The chemical problem was to fit antibody loops against a largely helical surface rich in charged and polar side chains, groups that give up their water reluctantly. The target was the DNA-binding protein Fis from Buchnera aphidicola subsp. Schizaphis graminum, and the binder was an antibody Fv.

Target sequence: MSEESMDTGFLVINTKDKQDKTVKKPLRILIKKSLENYFLHLDKSQCVSNLYQLVLSELEQPLLDIIMQHTRGNQTRAASIMGINRSTLRKKLKRYGMN

Starting design: VH: EVQLVESGGGLVQPGGSLRLSCAASGFTISSNDMNWVRQAPGKGLEWVGEIEGGTNDPTTHYAESVKGRFTISRDDSKNSLYLQMNSLKTEDTAVYYCARIELIIINGFYSDIGFDPWGQGTTVTVSS VL: DIVMTQTPLSLSVTPGQPASISCKSSQSLSYRKWPALLNWVLQKPGQSPQRLIYEASNRASGVPDRFSGSGSGTDFTLKISRVEAEDVGVYYCMQGRDLVTFGQGTKLEIK

This is the structural model for those sequences.
Amino acid sequence: MSEESMDTGFLVINTKDKQDKTVKKPLRILIKKSLENYFLHLDKSQCVSNLYQLVLSELEQPLLDIIMQHTRGNQTRAASIMGINRSTLRKKLKRYGMN
Amino acid sequence: EVQLVESGGGLVQPGGSLRLSCAASGFTISSNDMNWVRQAPGKGLEWVGEIEGGTNDPTTHYAESVKGRFTISRDDSKNSLYLQMNSLKTEDTAVYYCARIELIIINGFYSDIGFDPWGQGTTVTVSS
Amino acid sequence: DIVMTQTPLSLSVTPGQPASISCKSSQSLSYRKWPALLNWVLQKPGQSPQRLIYEASNRASGVPDRFSGSGSGTDFTLKISRVEAEDVGVYYCMQGRDLVTFGQGTKLEIK
Repeated sequence: MSEESMDTGFLVINTKDKQDKTVKKPLRILIKKSLENYFLHLDKSQCVSNLYQLVLSELEQPLLDIIMQHTRGNQTRAASIMGINRSTLRKKLKRYGMN
Repeated sequence: EVQLVESGGGLVQPGGSLRLSCAASGFTISSNDMNWVRQAPGKGLEWVGEIEGGTNDPTTHYAESVKGRFTISRDDSKNSLYLQMNSLKTEDTAVYYCARIELIIINGFYSDIGFDPWGQGTTVTVSS
Repeated sequence: DIVMTQTPLSLSVTPGQPASISCKSSQSLSYRKWPALLNWVLQKPGQSPQRLIYEASNRASGVPDRFSGSGSGTDFTLKISRVEAEDVGVYYCMQGRDLVTFGQGTKLEIK
């Protein structure tokens, strides 16, 4: 039975090592590893484009979803919590079909 | 008992400036969303703007009709809210209310419980 | 900008009879399973506004149970089951989804 992480950062995730033991890793390390694997398995015929937006969307969507749920749909408070303008929030919500 | 008391209303010419105050008692204004709402003579309520609570660097928001002319601030040591009104127009003539949105979090979610309390209002007249 | 539209704008009611006020928003005030960000406010003659209903259907403290709110999405209703003389005033709906916008108000009078 794995022990719940008590790390001070919310961007730390429990993972398994090669010995099937739960370890804590910063989210940034897991993202780097995922990108390394992506490029390692890339077919020579494939073009890589818009990678910045691809990676950013994997973070932005759950962040927007959780913050909007936290505020029960109050966009003004959601934007304030995220530290972005209300107009920026609305654009991101529309981009992901969460408006 | 929670209470809001507005002051600083008066007669001012178009293009003039005026500063309204709102003194809070029974609660801490910096922990709440504080709002200004106005009512022109014989008209309905119009939201003017807000200053958000829960931070030392609060975000402010304004209605389009006052953006760039009005500034909301607060003085936490005096537990007071302010509305600085510049470039006043005759259509700014109204009774000005301050009002609180109490920040309540239930089970990790905000609850929007509306405006409570409201102050008694202070009258601003803009005429030449 | 979210526009709030109330109907009727004026209502005259015999004491003891029911009253109903409609409020429509230009955008949904509901987000997923959460209560709509819609409030009702009453301004009695010569008084400051006072909170009546929040989150579409929850009565504020001290509000009689003859007041009830309902609705979701863009359509909301305030009902008074038995109007009393003290209910005279102007009723406003207001949204809290994106800044704050009030409806035009509904003036309730006693016949």

Binder residues are marked VH or VL and numbered sequentially along each chain, not by an antibody scheme; unmarked residues belong to Fis. All structures and binding effects were computed, and only experiments could confirm them.

The first candidate, VH E52L + VH F109L + VL R32K, ranked about level with the start. Neither design could be placed reliably on Fis, so no contacts were available to interpret, and the start was retained.

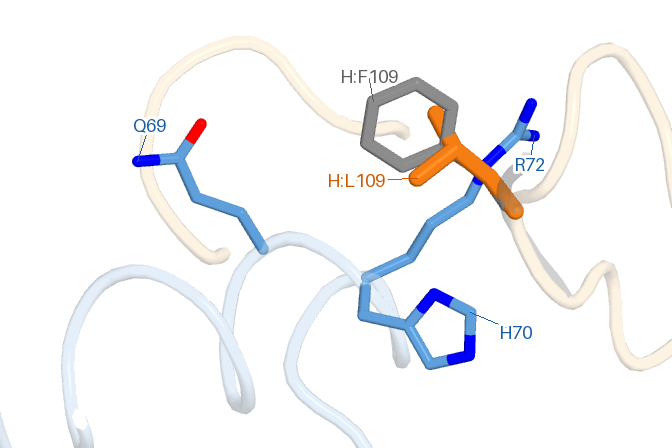
VH F109L is shown with Fis Q69, H70 and R72, the old side chain in gray, the new one in orange and target residues in blue. Here and below, any dashes link polar atoms that lie close in one sampled model; the text counts only contacts that most of the models share.

VH F109G left predicted affinity essentially unchanged. Removing the aromatic side chain should have made CDR-H3 more flexible, but the binding mode remained uncertain, and the substitution was dropped.

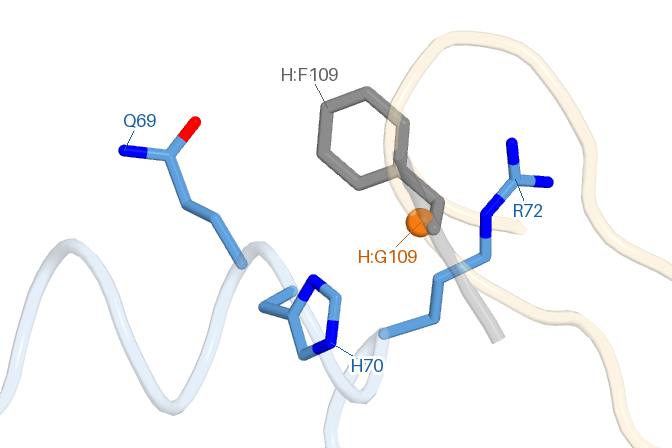
VH F109G is shown with Fis Q69, H70 and R72.

VH F109L on its own also made little difference to the prediction. A branched aliphatic side chain defined the complex no better than the ring had, and the start remained the best design so far.

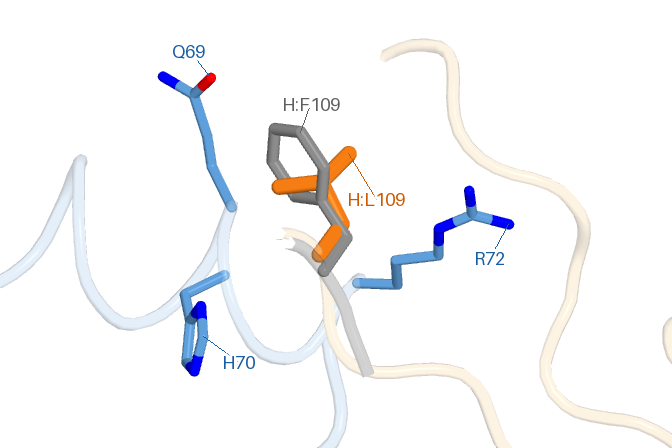
VH F109L appears beside Fis Q69, H70 and R72.

VH L103W + VH Y110D + VL R97H ranked lower than the start and was discarded. It added bulk and a negative charge to CDR-H3 and removed an arginine from CDR-L3, but without a dependable structure the decline could not be explained.

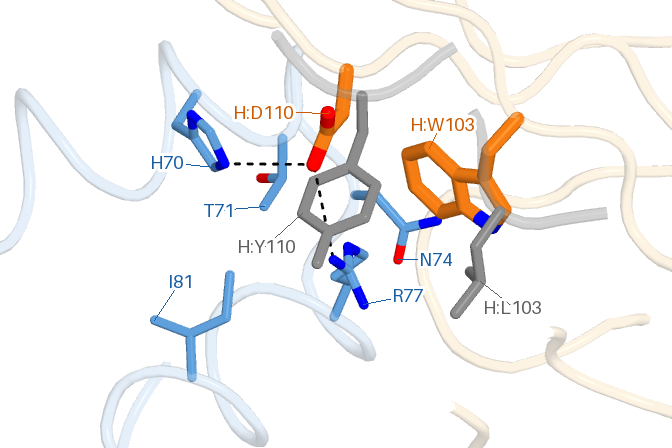
VH Y110D and VH L103W are shown with Fis H70, T71, N74, R77 and I81.

VH T55S + VH S111Y + VL W34Y came out far ahead in the prediction and became the best design so far. A defined complex now emerged. VH Y111 in CDR-H3 rested against R72, while VL Y34 in CDR-L1 lay against Q69 and R72 and hydrogen-bonded to Q69. VH S55 in CDR-H2 had no persistent contact. Tyrosine plausibly suited this patch, offering a flat face to arginine and a hydroxyl to glutamine, although no substitution could be credited separately.

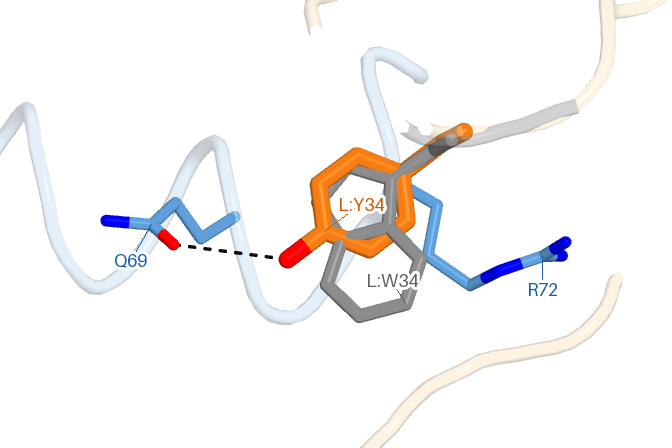
VL W34Y is shown with Fis Q69 and R72.

With VH Y110W + VH Y111A + VL Y34W, predicted affinity decreased sharply. Beforehand, VH Y110 had shared a main-chain hydrogen bond with H70 and leaned on R77 and I81, while the other two tyrosines met R72. Afterward the Fv had no reliable placement. Larger rings may have fitted poorly, or alanine may have left R72 uncovered. The tyrosines stayed.

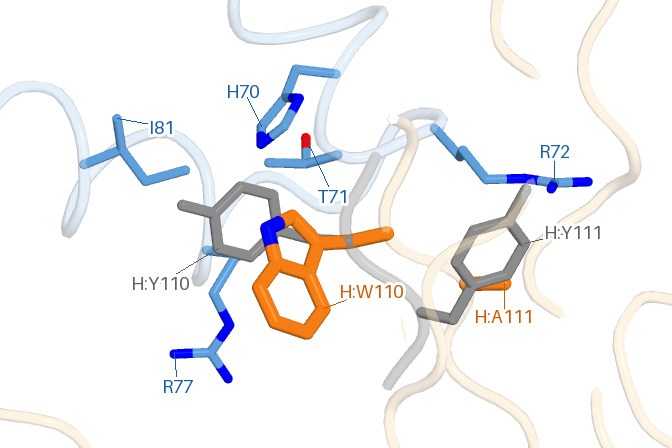
VH Y110W and VH Y111A appear with Fis H70, T71, R72, R77 and I81.

VH F109G + VH Y111R + VL Y34F was predicted to impair binding and was not kept. VH F109 had covered Q69, H70 and R72, whereas glycine only grazed H70. VH R111 still touched R72 but brought like charges together, and VL F34 preserved the ring packing without the hydrogen bond to Q69. VH D112 also lost its hydrogen bond to N74 and salt bridge to R77. New contacts, including a salt bridge from VH E52 to R77, apparently did not compensate.

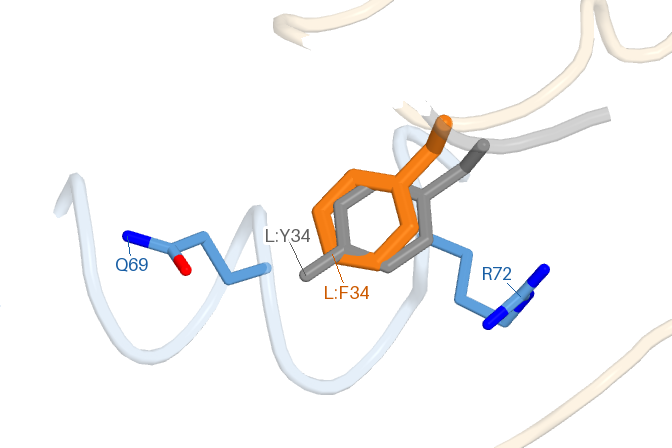
VL Y34F is shown beside Fis Q69 and R72.

VH G54K ranked slightly higher and was carried forward. Neither glycine nor lysine at this CDR-H2 position engaged Fis consistently, so the contacts did not explain the small gain.

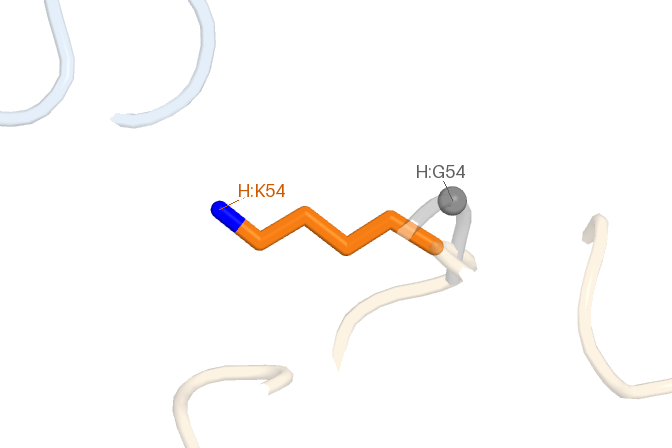
VH G54K is shown with no Fis residue near enough to draw.

VL Y31H + VL L37Y + VL R97S was predicted to destabilize the complex severely. VL Y31 had lain across M68, Q69 and G73, VL L37 had met G73 and N74, and VL R97 had held Q75 through packing and a main-chain hydrogen bond. The candidate had no trustworthy binding mode and was discarded. Crowding by the larger residue at VL 37 was one possible, untested cause.

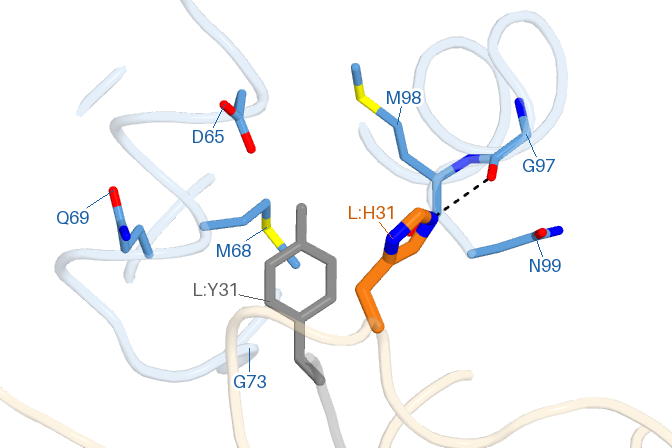
VL Y31H appears with Fis D65, M68, Q69, G73, G97, M98 and N99.

VH F109S + VL R32K + VL Y34W came out far behind the best design so far in the prediction. Serine merely brushed Q69, H70 and R72, where the phenyl ring had packed. VL K32 kept the salt bridge to D65 but lost contact with Q69, and VL W34 packed as tyrosine had, without the Q69 hydrogen bond. VH L103 left R77 and VH D112 lost its bonds to N74 and R77. Together these losses seemed to outweigh new hydrogen bonds to R72 and N74.

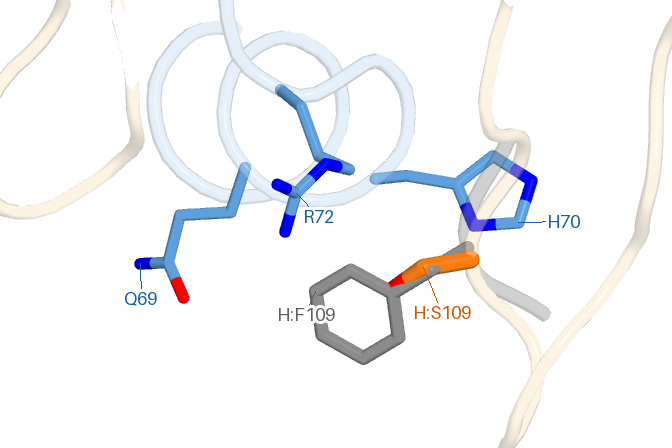
VH F109S is shown with Fis Q69, H70 and R72.

VL Y31H alone ranked about the same and was not adopted. Histidine gave up the packing against M68, Q69 and G73 and only skimmed M98 and N99. Meanwhile VL K33 took over from VL R32 at D65 and Q69, and VH Y110 reached T71, perhaps cushioning the loss. This suggested that the earlier setback with VL Y31H owed more to its companion substitutions or to their combination.

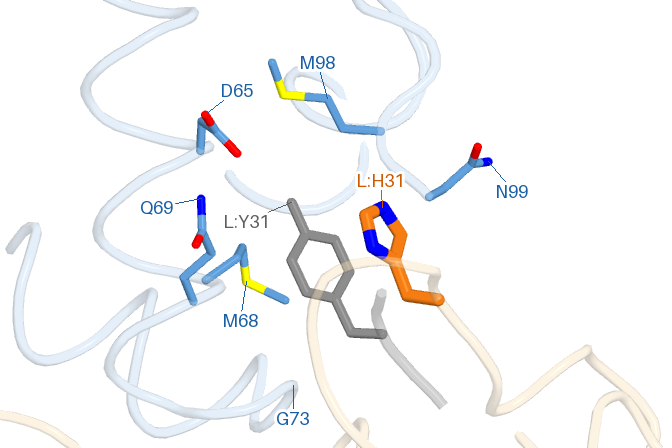
VL Y31H is shown with Fis D65, M68, Q69, G73, M98 and N99.

For VH E52M + VL R32K + VL R97K, predicted affinity increased slightly, making this the best design so far. In CDR-H2, VH E52 had hydrogen-bonded to S80; methionine instead lay along T76, R77 and S80. The lysines preserved what the arginines had done, VL K32 at D65 and Q69 and VL K97 at Q75. Broader packing by a flexible, nonpolar side chain was a plausible source of the gain, but methionine was never tested alone.

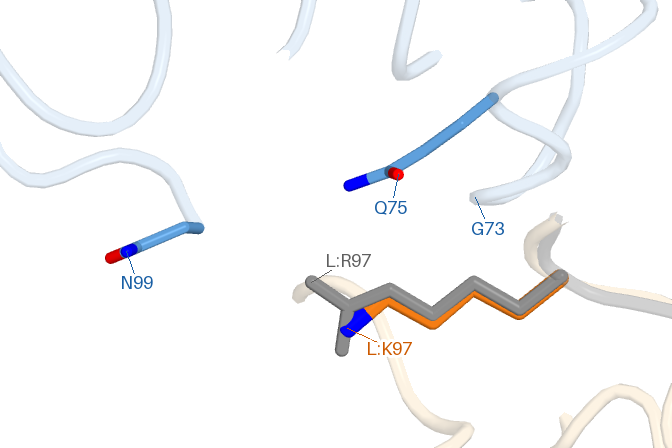
VL R97K appears beside Fis G73, Q75 and N99.

VH G108H + VL Y31N + VL K32Y ranked lower and was set aside. VH H108 retained the backbone hydrogen bond to H70. VL Y31, by now hydrogen-bonded to D65 as well as packed against M68, Q69 and G73, gave way to an asparagine that scarcely reached M98 and N99. VL Y32 replaced neither the salt bridge to D65 nor the contact with Q69, and VL Y34 lost its hydrogen bond. A looser CDR-L1 probably cost more than VH K54 gained by bonding to S80.

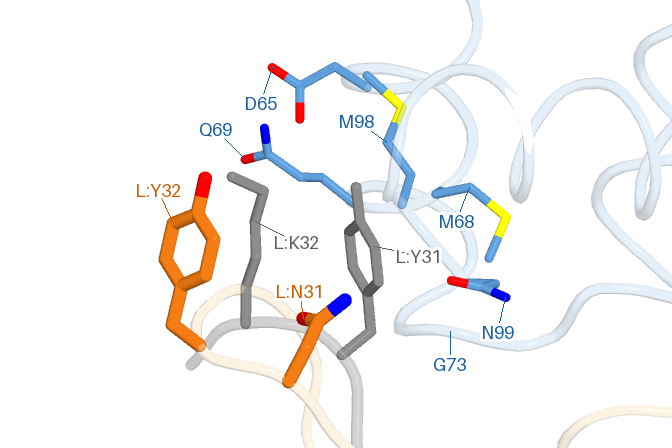
VL Y31N and VL K32Y are shown with Fis D65, M68, Q69, G73, M98 and N99.

VH D33Q + VH G108Q + VL Y31S was predicted to impair binding greatly and was rejected. In CDR-H1, the salt bridge from VH D33 to R77 became a hydrogen bond from a neutral amide. VH Q108 kept the backbone bond to H70, but VL S31 made no lasting contact, and VH M52 slipped off T76 and S80. Losing charge pairing and packing together could explain the drop, despite a new salt bridge from VL K33 to D65.

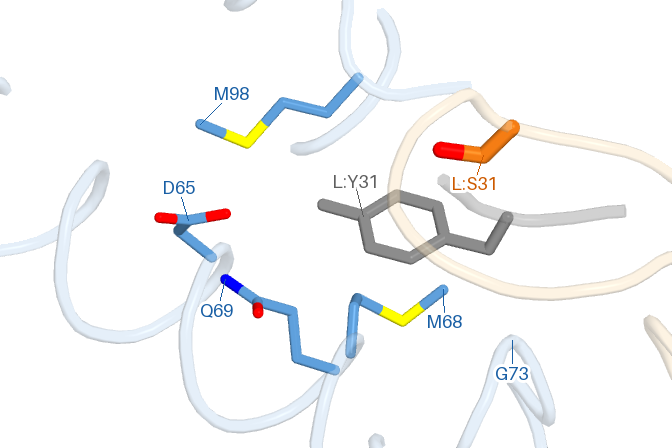
VL Y31S appears with Fis D65, M68, Q69, G73 and M98.

VH F109Q left predicted affinity about where it was, and phenylalanine was retained. Glutamine stopped packing against Q69 and H70 but stayed against R72 and hydrogen-bonded to it. That bond may have offset the lost ring, though contacts also shifted elsewhere, with CDR-H2 reaching Fis E3 and VH L103 leaving R77.

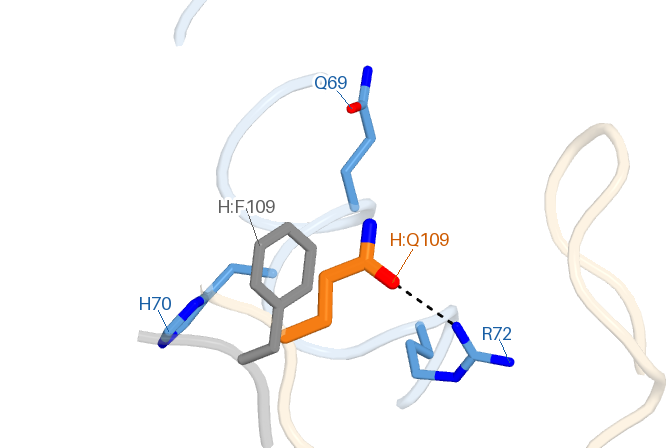
VH F109Q is shown with Fis Q69, H70 and R72.

The best design overall carried VH E52M + VH G54K + VH T55S + VH S111Y + VL R32K + VL W34Y + VL R97K. It ranked far higher than the start, and its interface was predicted with moderate confidence.

Final design: VH: EVQLVESGGGLVQPGGSLRLSCAASGFTISSNDMNWVRQAPGKGLEWVGEIMGKSNDPTTHYAESVKGRFTISRDDSKNSLYLQMNSLKTEDTAVYYCARIELIIINGFYYDIGFDPWGQGTTVTVSS VL: DIVMTQTPLSLSVTPGQPASISCKSSQSLSYKKYPALLNWVLQKPGQSPQRLIYEASNRASGVPDRFSGSGSGTDFTLKISRVEAEDVGVYYCMQGKDLVTFGQGTKLEIK

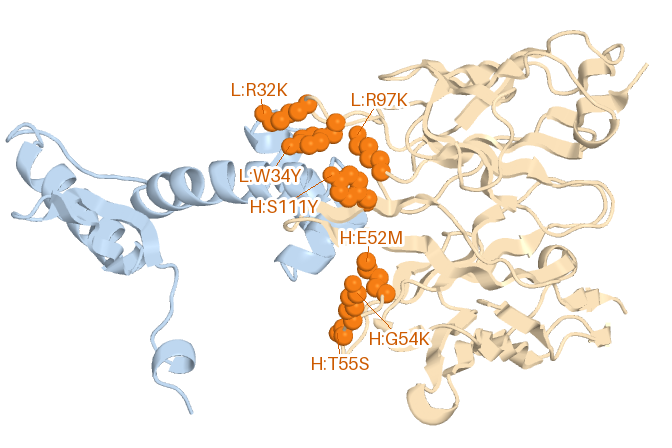
The final complex shows Fis in pale blue and the Fv in pale orange, with side chains that differ from the start as orange spheres.

The predictions favored aromatic packing on the Fis segment from Q69 to R72, with tyrosines at VL 34 and VH 111, which arrived together in the largest gain. Phenylalanine or glutamine served at VH 109, and tyrosine or histidine at VL 31. Backbone groups at VH 108 and VH 110 held H70, and those at VL 97 and VL 99 held Q75 and T76, while VH M52, VH L103 and VH Y110 packed around R77. Complementary charges completed the modelled interface: VH D33 and VH D112 for R77, VL E55 for R72, VL D98 for R86 and R90, and lysine or arginine at VL 32 for D65.

The predictions disfavored candidates with tryptophan or phenylalanine at VL 34, arginine or alanine at VH 111, small residues at VH 109 or VL 31 once the interface had formed, or neutral residues at VH 33 or VL 32. Each of these warnings came from combined substitutions, so the cost of any one remained an inference.